Interviewer: The target is a Par3/HAL N-terminal domain-containing protein from Pelagomonadales, possibly a single domain of it: MLDVVVRDKCIKVSCGAATQRVKWLGHVGIARYDDKTYQGWKQLGVPTKITKADGVELDPGAVVREVLNDGDTVYVSHSLEPQDAERQD

The starting nanobody, numbered sequentially along its chain, is: QVQLVESGGALVQPGGSLRLSCAASGFTSKVLPRRWYRQAPGKEREWVAGMESYSNKTSYEDSVKGRFTISRDDARNTVYLQMNSLKPEDTAVYYCNVWYNRDYWGQGTQVTVSS

Predicted structure:
Amino acid sequence: MLDVVVRDKCIKVSCGAATQRVKWLGHVGIARYDDKTYQGWKQLGVPTKITKADGVELDPGAVVREVLNDGDTVYVSHSLEPQDAERQD
Amino acid sequence: QVQLVESGGALVQPGGSLRLSCAASGFTSKVLPRRWYRQAPGKEREWVAGMESYSNKTSYEDSVKGRFTISRDDARNTVYLQMNSLKPEDTAVYYCNVWYNRDYWGQGTQVTVSS
């Protein structure tokens, strides 16, 4: 079980044997950001960067069980800015 | 517009303590991942401590575990770094960070540990 953080939400993702690629976590987190339709990519687009709690960027092609442990947290950046997103001017 | 303002940096003797503060404003969400980094002279910026957005779970770089404590005051949208048993190698500019799809940084506060 991994925690996938997208913007201000934490999405718990079960990985089974954890043989998926890290990029898959990004896509799942973004999709489930919309918890009614599971189509969060319509608002947020695609994952652009996936980092650990210490800010270290994960290779999106890495196998989940090789770079992450049960209970770990990853942070997913997304390609589209929603109209109401915060801006740092 | 978003702002992060660090404060509390000072000159202290080895073994001393400091409490850094970081006030955040301009974010529409008040529960975001908060982190502290530091940059010593001639070195790259390095992660020191973090606090997760959805829980009170904290994490620390190995060299500061047991000496530094991150905490937050959600009513003031402020995060703290309590630094105890300070050593000369803790000398650095300390930066607070908020993650909200990308990293946001403050201007830094200087901590100097010297006899």

Designer: Every structure and outcome here is a computed prediction, not a laboratory measurement.

Interviewer: The first trial changes binder serine 29 to glycine, tyrosine 54 to serine, tyrosine 100 to arginine and arginine 102 to proline. Tyr54 rests on target Cys10, and Tyr100 on target Arg7, Asp8 and Glu86; the other two only graze the surface. Could this tighten the hold?

Designer: No, the predicted hold is far looser, with no reliable placement. Losing both tyrosines may matter, but the edits cannot be separated.

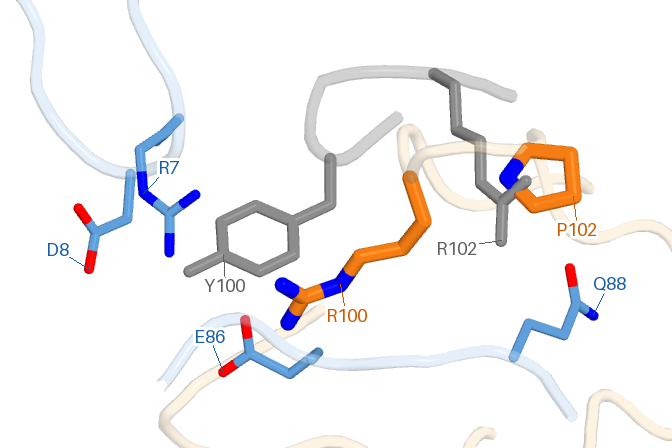
Tyrosine 100 to arginine and arginine 102 to proline, overlaid on the earlier pose, with old side chains gray, new ones orange, and target Arg7, Asp8, Glu86 and Gln88 blue. In every panel, a dashed line is a polar contact in that particular model; the text counts only contacts that most of the models share.

Interviewer: In CDR3, Asn101 hydrogen-bonds to target Ser77, His78 and Glu81. How does asparagine 101 to tryptophan look for binding?

Designer: Poor; predicted binding deteriorates, and the placement is uncertain. In this design, tryptophan apparently cannot make up for those polar contacts.

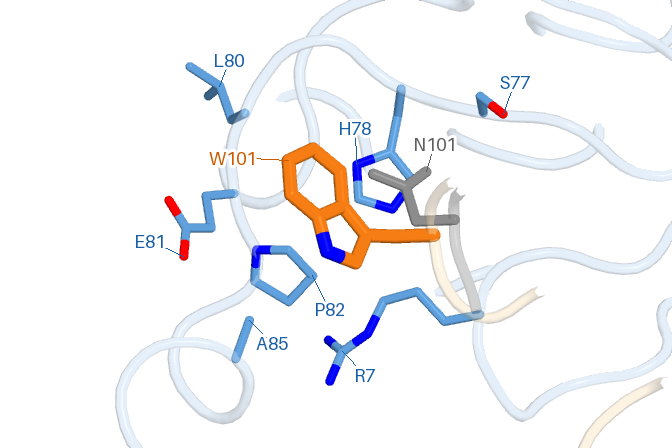
Asparagine 101 to tryptophan, near target Ser77, His78 and Glu81.

Interviewer: Binder Tyr104 lies against target Gln88. Does binding go down with tyrosine 104 to lysine?

Designer: Yes, it is predicted to fall sharply. No clear pose emerges; perhaps a flexible, charged chain cannot replace the ring's packing.

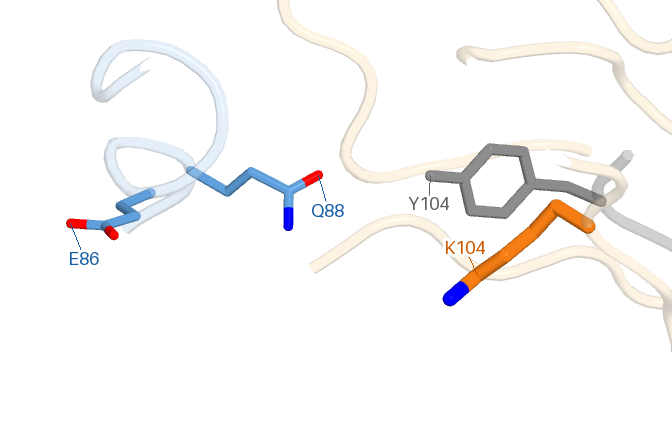
Tyrosine 104 to lysine, near target Glu86 and Gln88.

Interviewer: Next come valine 31 to tyrosine, proline 33 to valine, serine 55 to lysine and asparagine 101 to tryptophan. Val31 and Ser55 lack steady contacts, Pro33 touches target Tyr75, and Asn101 has its hydrogen bonds. Could these give a tighter hold?

Designer: Yes, a far tighter predicted hold, making this the current lead. Tyr31 in CDR1 covers target Val5, Asp8, Lys9 and Cys10, Val33 stays on target Tyr75, and Lys55 in CDR2 hydrogen-bonds to target Thr73. Trp101 spreads across target Arg7, His78, Leu80, Glu81 and Pro82.

The binder also shifts, losing Thr28's bonds to target Glu86 and gaining one from Trp99 to target Ser77. That shift may be why tryptophan now fits.

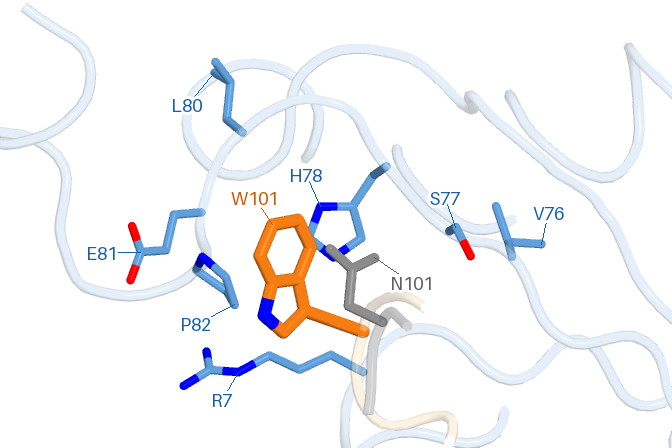
Asparagine 101 to tryptophan, among target Arg7, His78, Leu80, Glu81 and Pro82.

Interviewer: How do serine 29 to arginine, valine 33 to histidine, arginine 35 to lysine and tyrosine 100 to aspartate look? In that order, the old residues meet target Asp8, Tyr75, the backbone of Lys52 and Ala53, and Arg7.

Designer: Very poor; modelled binding deteriorates greatly, without a dependable pose. One possible cause is that lysine cannot reproduce arginine's hydrogen bonds to the backbone.

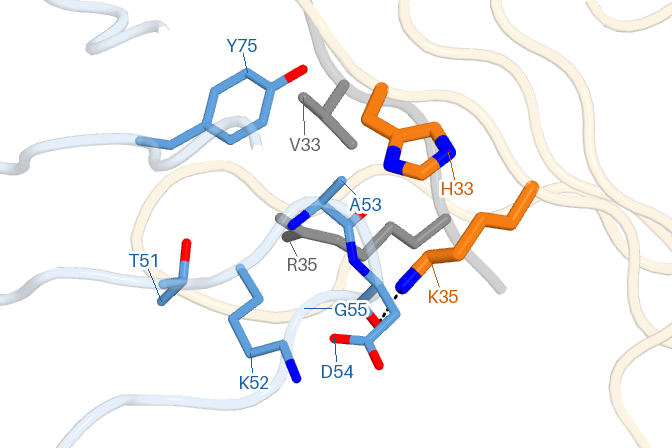
Valine 33 to histidine and arginine 35 to lysine, near target Lys52, Ala53, Asp54 and Tyr75.

Interviewer: Take tyrosine 31 to threonine, tryptophan 99 to tyrosine, tryptophan 101 to isoleucine and arginine 102 to aspartate. Tyr31 and Trp101 cover their patches, Trp99 lies along target Val5, Val6, Tyr75 and Val76, and Arg102 brushes target Ser77. Does binding drop?

Designer: Yes, steeply in the prediction, and the contacts become uncertain. Shrinking three aromatic residues probably removes much packing, though no single edit can be blamed.

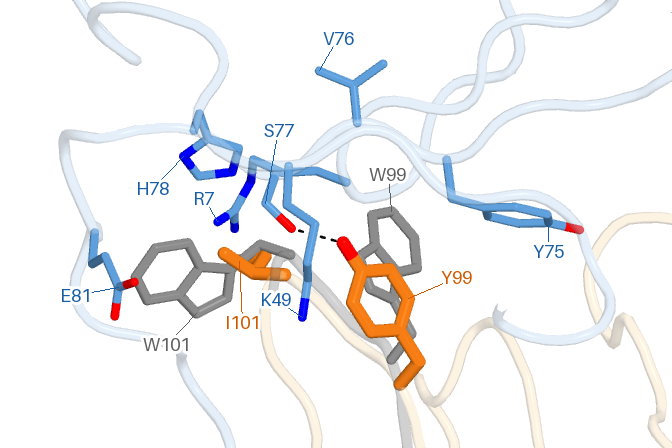
Tryptophan 101 to isoleucine and tryptophan 99 to tyrosine, near target Arg7, Tyr75, Ser77 and His78.

Interviewer: Glu52 in CDR2 touches target Ala53 and hydrogen-bonds to target Tyr75. Could glutamate 52 to lysine tighten the hold?

Designer: No, the expected hold is much looser, with no settled placement. Reversing the charge also removes a hydrogen-bond acceptor, which that tyrosine may need.

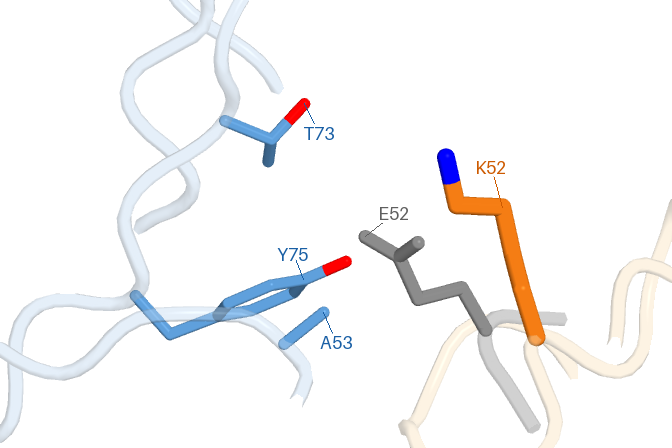
Glutamate 52 to lysine, overlaid on the earlier pose beside target Ala53, Thr73 and Tyr75.

Interviewer: Binder Tyr100 leans on target Arg7. How does tyrosine 100 to phenylalanine look?

Designer: Unremarkable, with predicted binding about the same. Phenylalanine keeps that contact, suggesting the ring matters more than the hydroxyl. The current lead retains tyrosine.

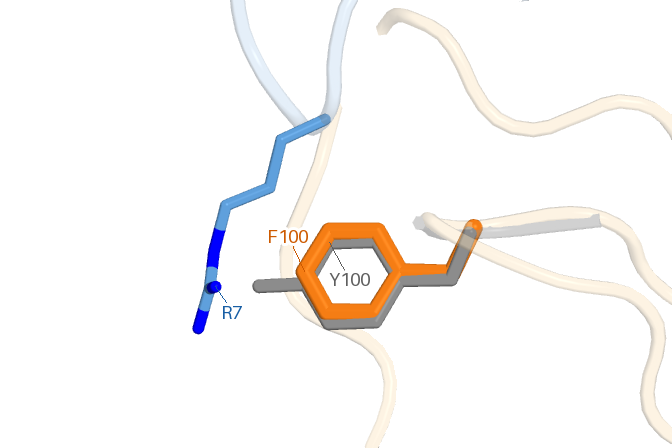
Tyrosine 100 to phenylalanine, beside target Arg7.

Interviewer: Binder Trp101 spans target Arg7, His78 and the loop from Leu80 to Pro82. Does reverting tryptophan 101 to asparagine lower binding?

Designer: Yes, computed binding goes down. Asparagine touches target Arg7 and His78, and its backbone bonds to target Ser77, but it misses the loop. Tryptophan's reach seems useful in this pose.

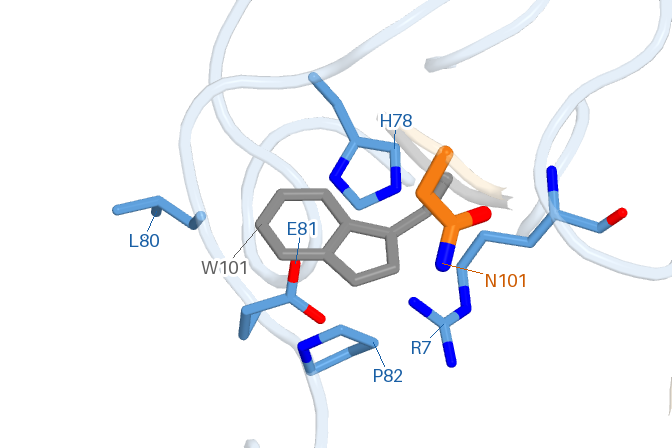
Tryptophan 101 to asparagine, near target Arg7, His78, Leu80, Glu81 and Pro82.

Interviewer: Could glutamate 52 to proline, at the contact with target Ala53 and Tyr75, strengthen the hold?

Designer: No, the modelled hold is far weaker, and the pose is unresolved. Proline cannot make glutamate's side-chain hydrogen bond and may distort CDR2.

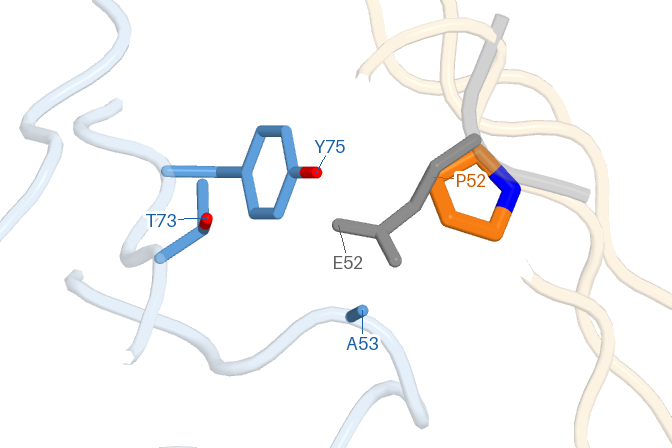
Glutamate 52 to proline, near target Ala53, Thr73 and Tyr75.

Interviewer: And how does glutamate 52 to phenylalanine look at that same contact?

Designer: Very poor; predicted binding deteriorates badly, with no trustworthy placement. A ring apparently cannot stand in for the carboxylate either.

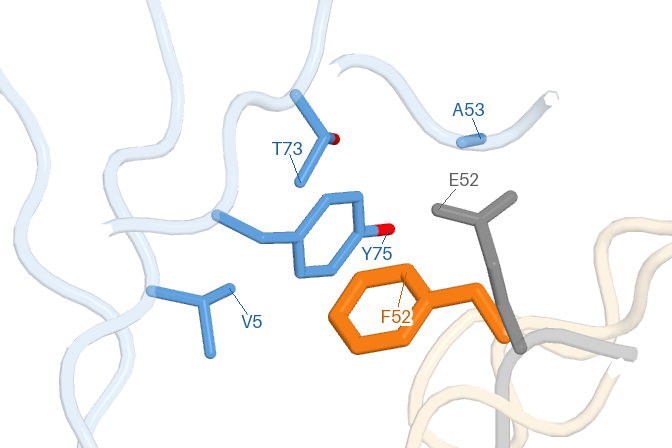
Glutamate 52 to phenylalanine, near target Val5, Ala53, Thr73 and Tyr75.

Interviewer: Ser53 in CDR2 has no lasting contact with the target. Does binding fall with serine 53 to isoleucine?

Designer: No, it is predicted to rise, and this becomes the current lead. Ile53 makes no steady contact either, but hydrogen bonds appear from binder Tyr100 to target Arg7 and from Trp101's backbone to target Ser77. The effect is presumably indirect.

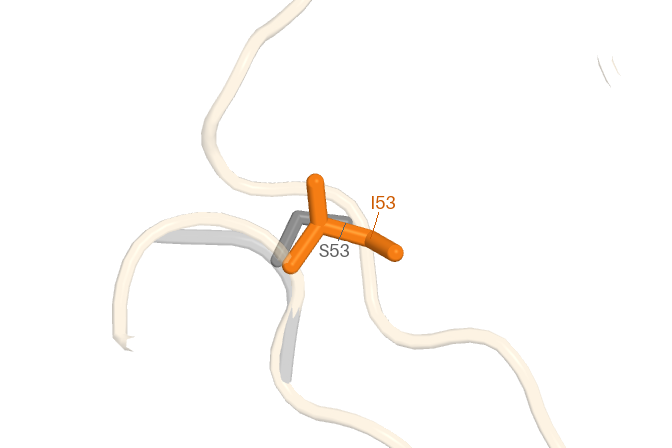
Serine 53 to isoleucine, with no target residue close enough to draw.

Interviewer: Now consider tyrosine 31 to histidine, arginine 35 to leucine, glutamate 52 to aspartate and tyrosine 100 to serine. Tyr31 covers the patch around target Lys9, while the others bond to the target's Lys52 and Ala53 backbone, Tyr75 and Arg7, respectively. Could the hold tighten?

Designer: No, it is expected to loosen greatly, and no convincing pose remains. Shorter side chains may fail to reach several partners, though each edit's share is unknown.

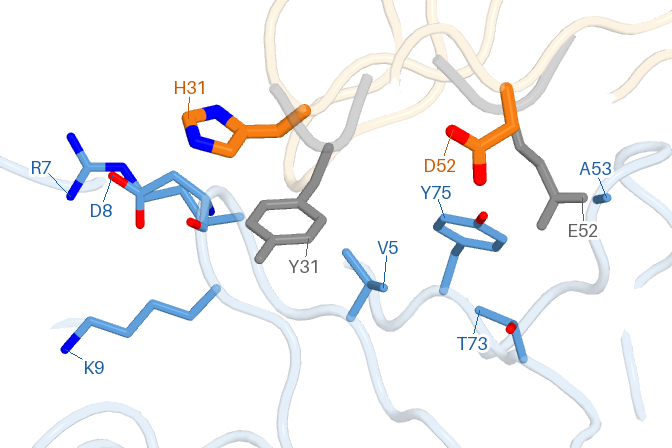
Tyrosine 31 to histidine and glutamate 52 to aspartate, overlaid on the earlier pose near target Val5, Asp8, Lys9, Ala53 and Tyr75.

Interviewer: Leu32 in CDR1 currently has no consistent target contact. How does leucine 32 to valine look?

Designer: Promising: predicted binding improves, and the edit joins the current lead. Val32 also lacks a steady partner. Binder Tyr54 gains packing against target Thr73, while Tyr100 loses its hydrogen bond to target Arg7. These contacts do not clearly explain the gain.

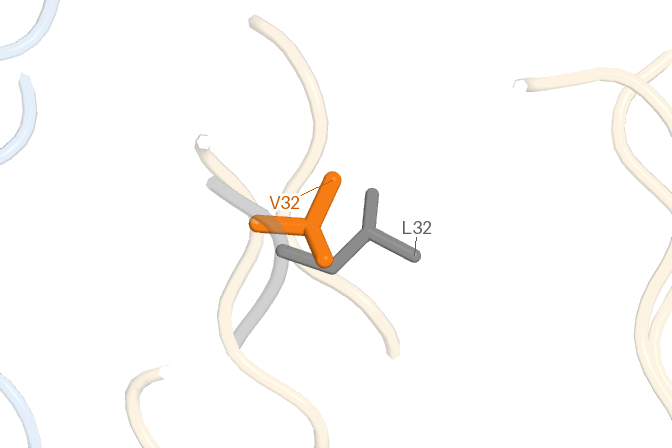
Leucine 32 to valine, with no target residue near enough to show.

Interviewer: Binder Trp101 still covers its patch, including target Arg7 and Glu81. Does binding decline with tryptophan 101 to aspartate?

Designer: Yes, the predicted decline is large. Aspartate keeps only the backbone bond to target Ser77 and contact with target His78. Besides losing packing, it may be repelled by target Glu81.

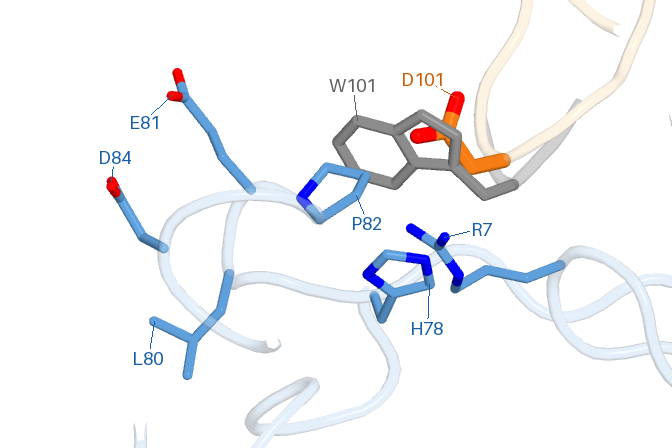
Tryptophan 101 to aspartate, near target Arg7, His78, Glu81 and Asp84.

Interviewer: Could tryptophan 101 to asparagine, on that same patch, give the current lead a tighter hold?

Designer: No, the computed hold is looser. Asparagine keeps the bond to target Ser77 and adds one to target Arg7's backbone, while binder Tyr54 gains packing against target Asp3. That apparently does not repay losing contact with target His78 and the loop.

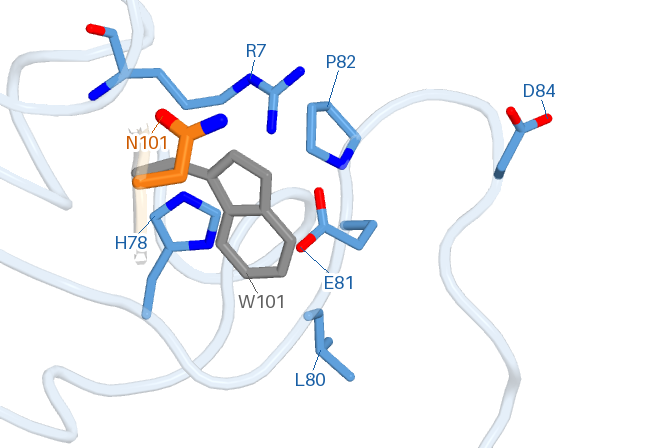
Tryptophan 101 to asparagine, near target Arg7, His78, Leu80, Glu81 and Pro82.

Interviewer: Which design comes out best overall?

Designer: The one carrying Tyr31, Val32, Val33, Ile53, Lys55 and Trp101, predicted to bind far better than the start: QVQLVESGGALVQPGGSLRLSCAASGFTSKYVVRRWYRQAPGKEREWVAGMEIYKNKTSYEDSVKGRFTISRDDARNTVYLQMNSLKPEDTAVYYCNVWYWRDYWGQGTQVTVSS

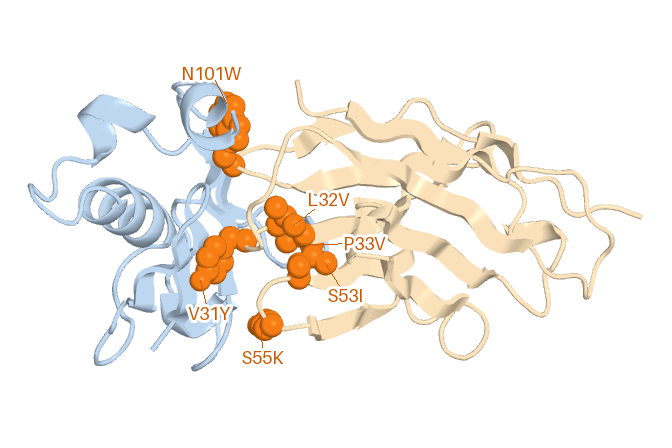
The final complex, with the target pale blue, the binder pale orange and side chains that differ from the start as orange spheres.

Interviewer: What does this target want from a binder?

Designer: The predictions favor broad aromatic contacts: Tyr31 over target Val5 and Asp8 to Cys10, Trp99 across the target strands at Val5, Tyr75 and Val76, and, in the shifted pose, Trp101 reaching the target's Leu80 to Pro82 loop. At binder position 100, either tyrosine or phenylalanine suits target Arg7.

Hydrogen bonds surround that packing, from Arg35 to the target's Lys52 and Ala53 backbone, Glu52 to target Tyr75, and Tyr54 and Lys55 to target Thr73. Binder Asp103 adds a salt bridge with target Lys49, while binder Val32 and Ile53 seem to help indirectly.

The predictions argue against lysine, proline or phenylalanine at binder position 52, against shrinking several contact residues together, and, once the pose has shifted, against a small polar residue at 101, especially aspartate.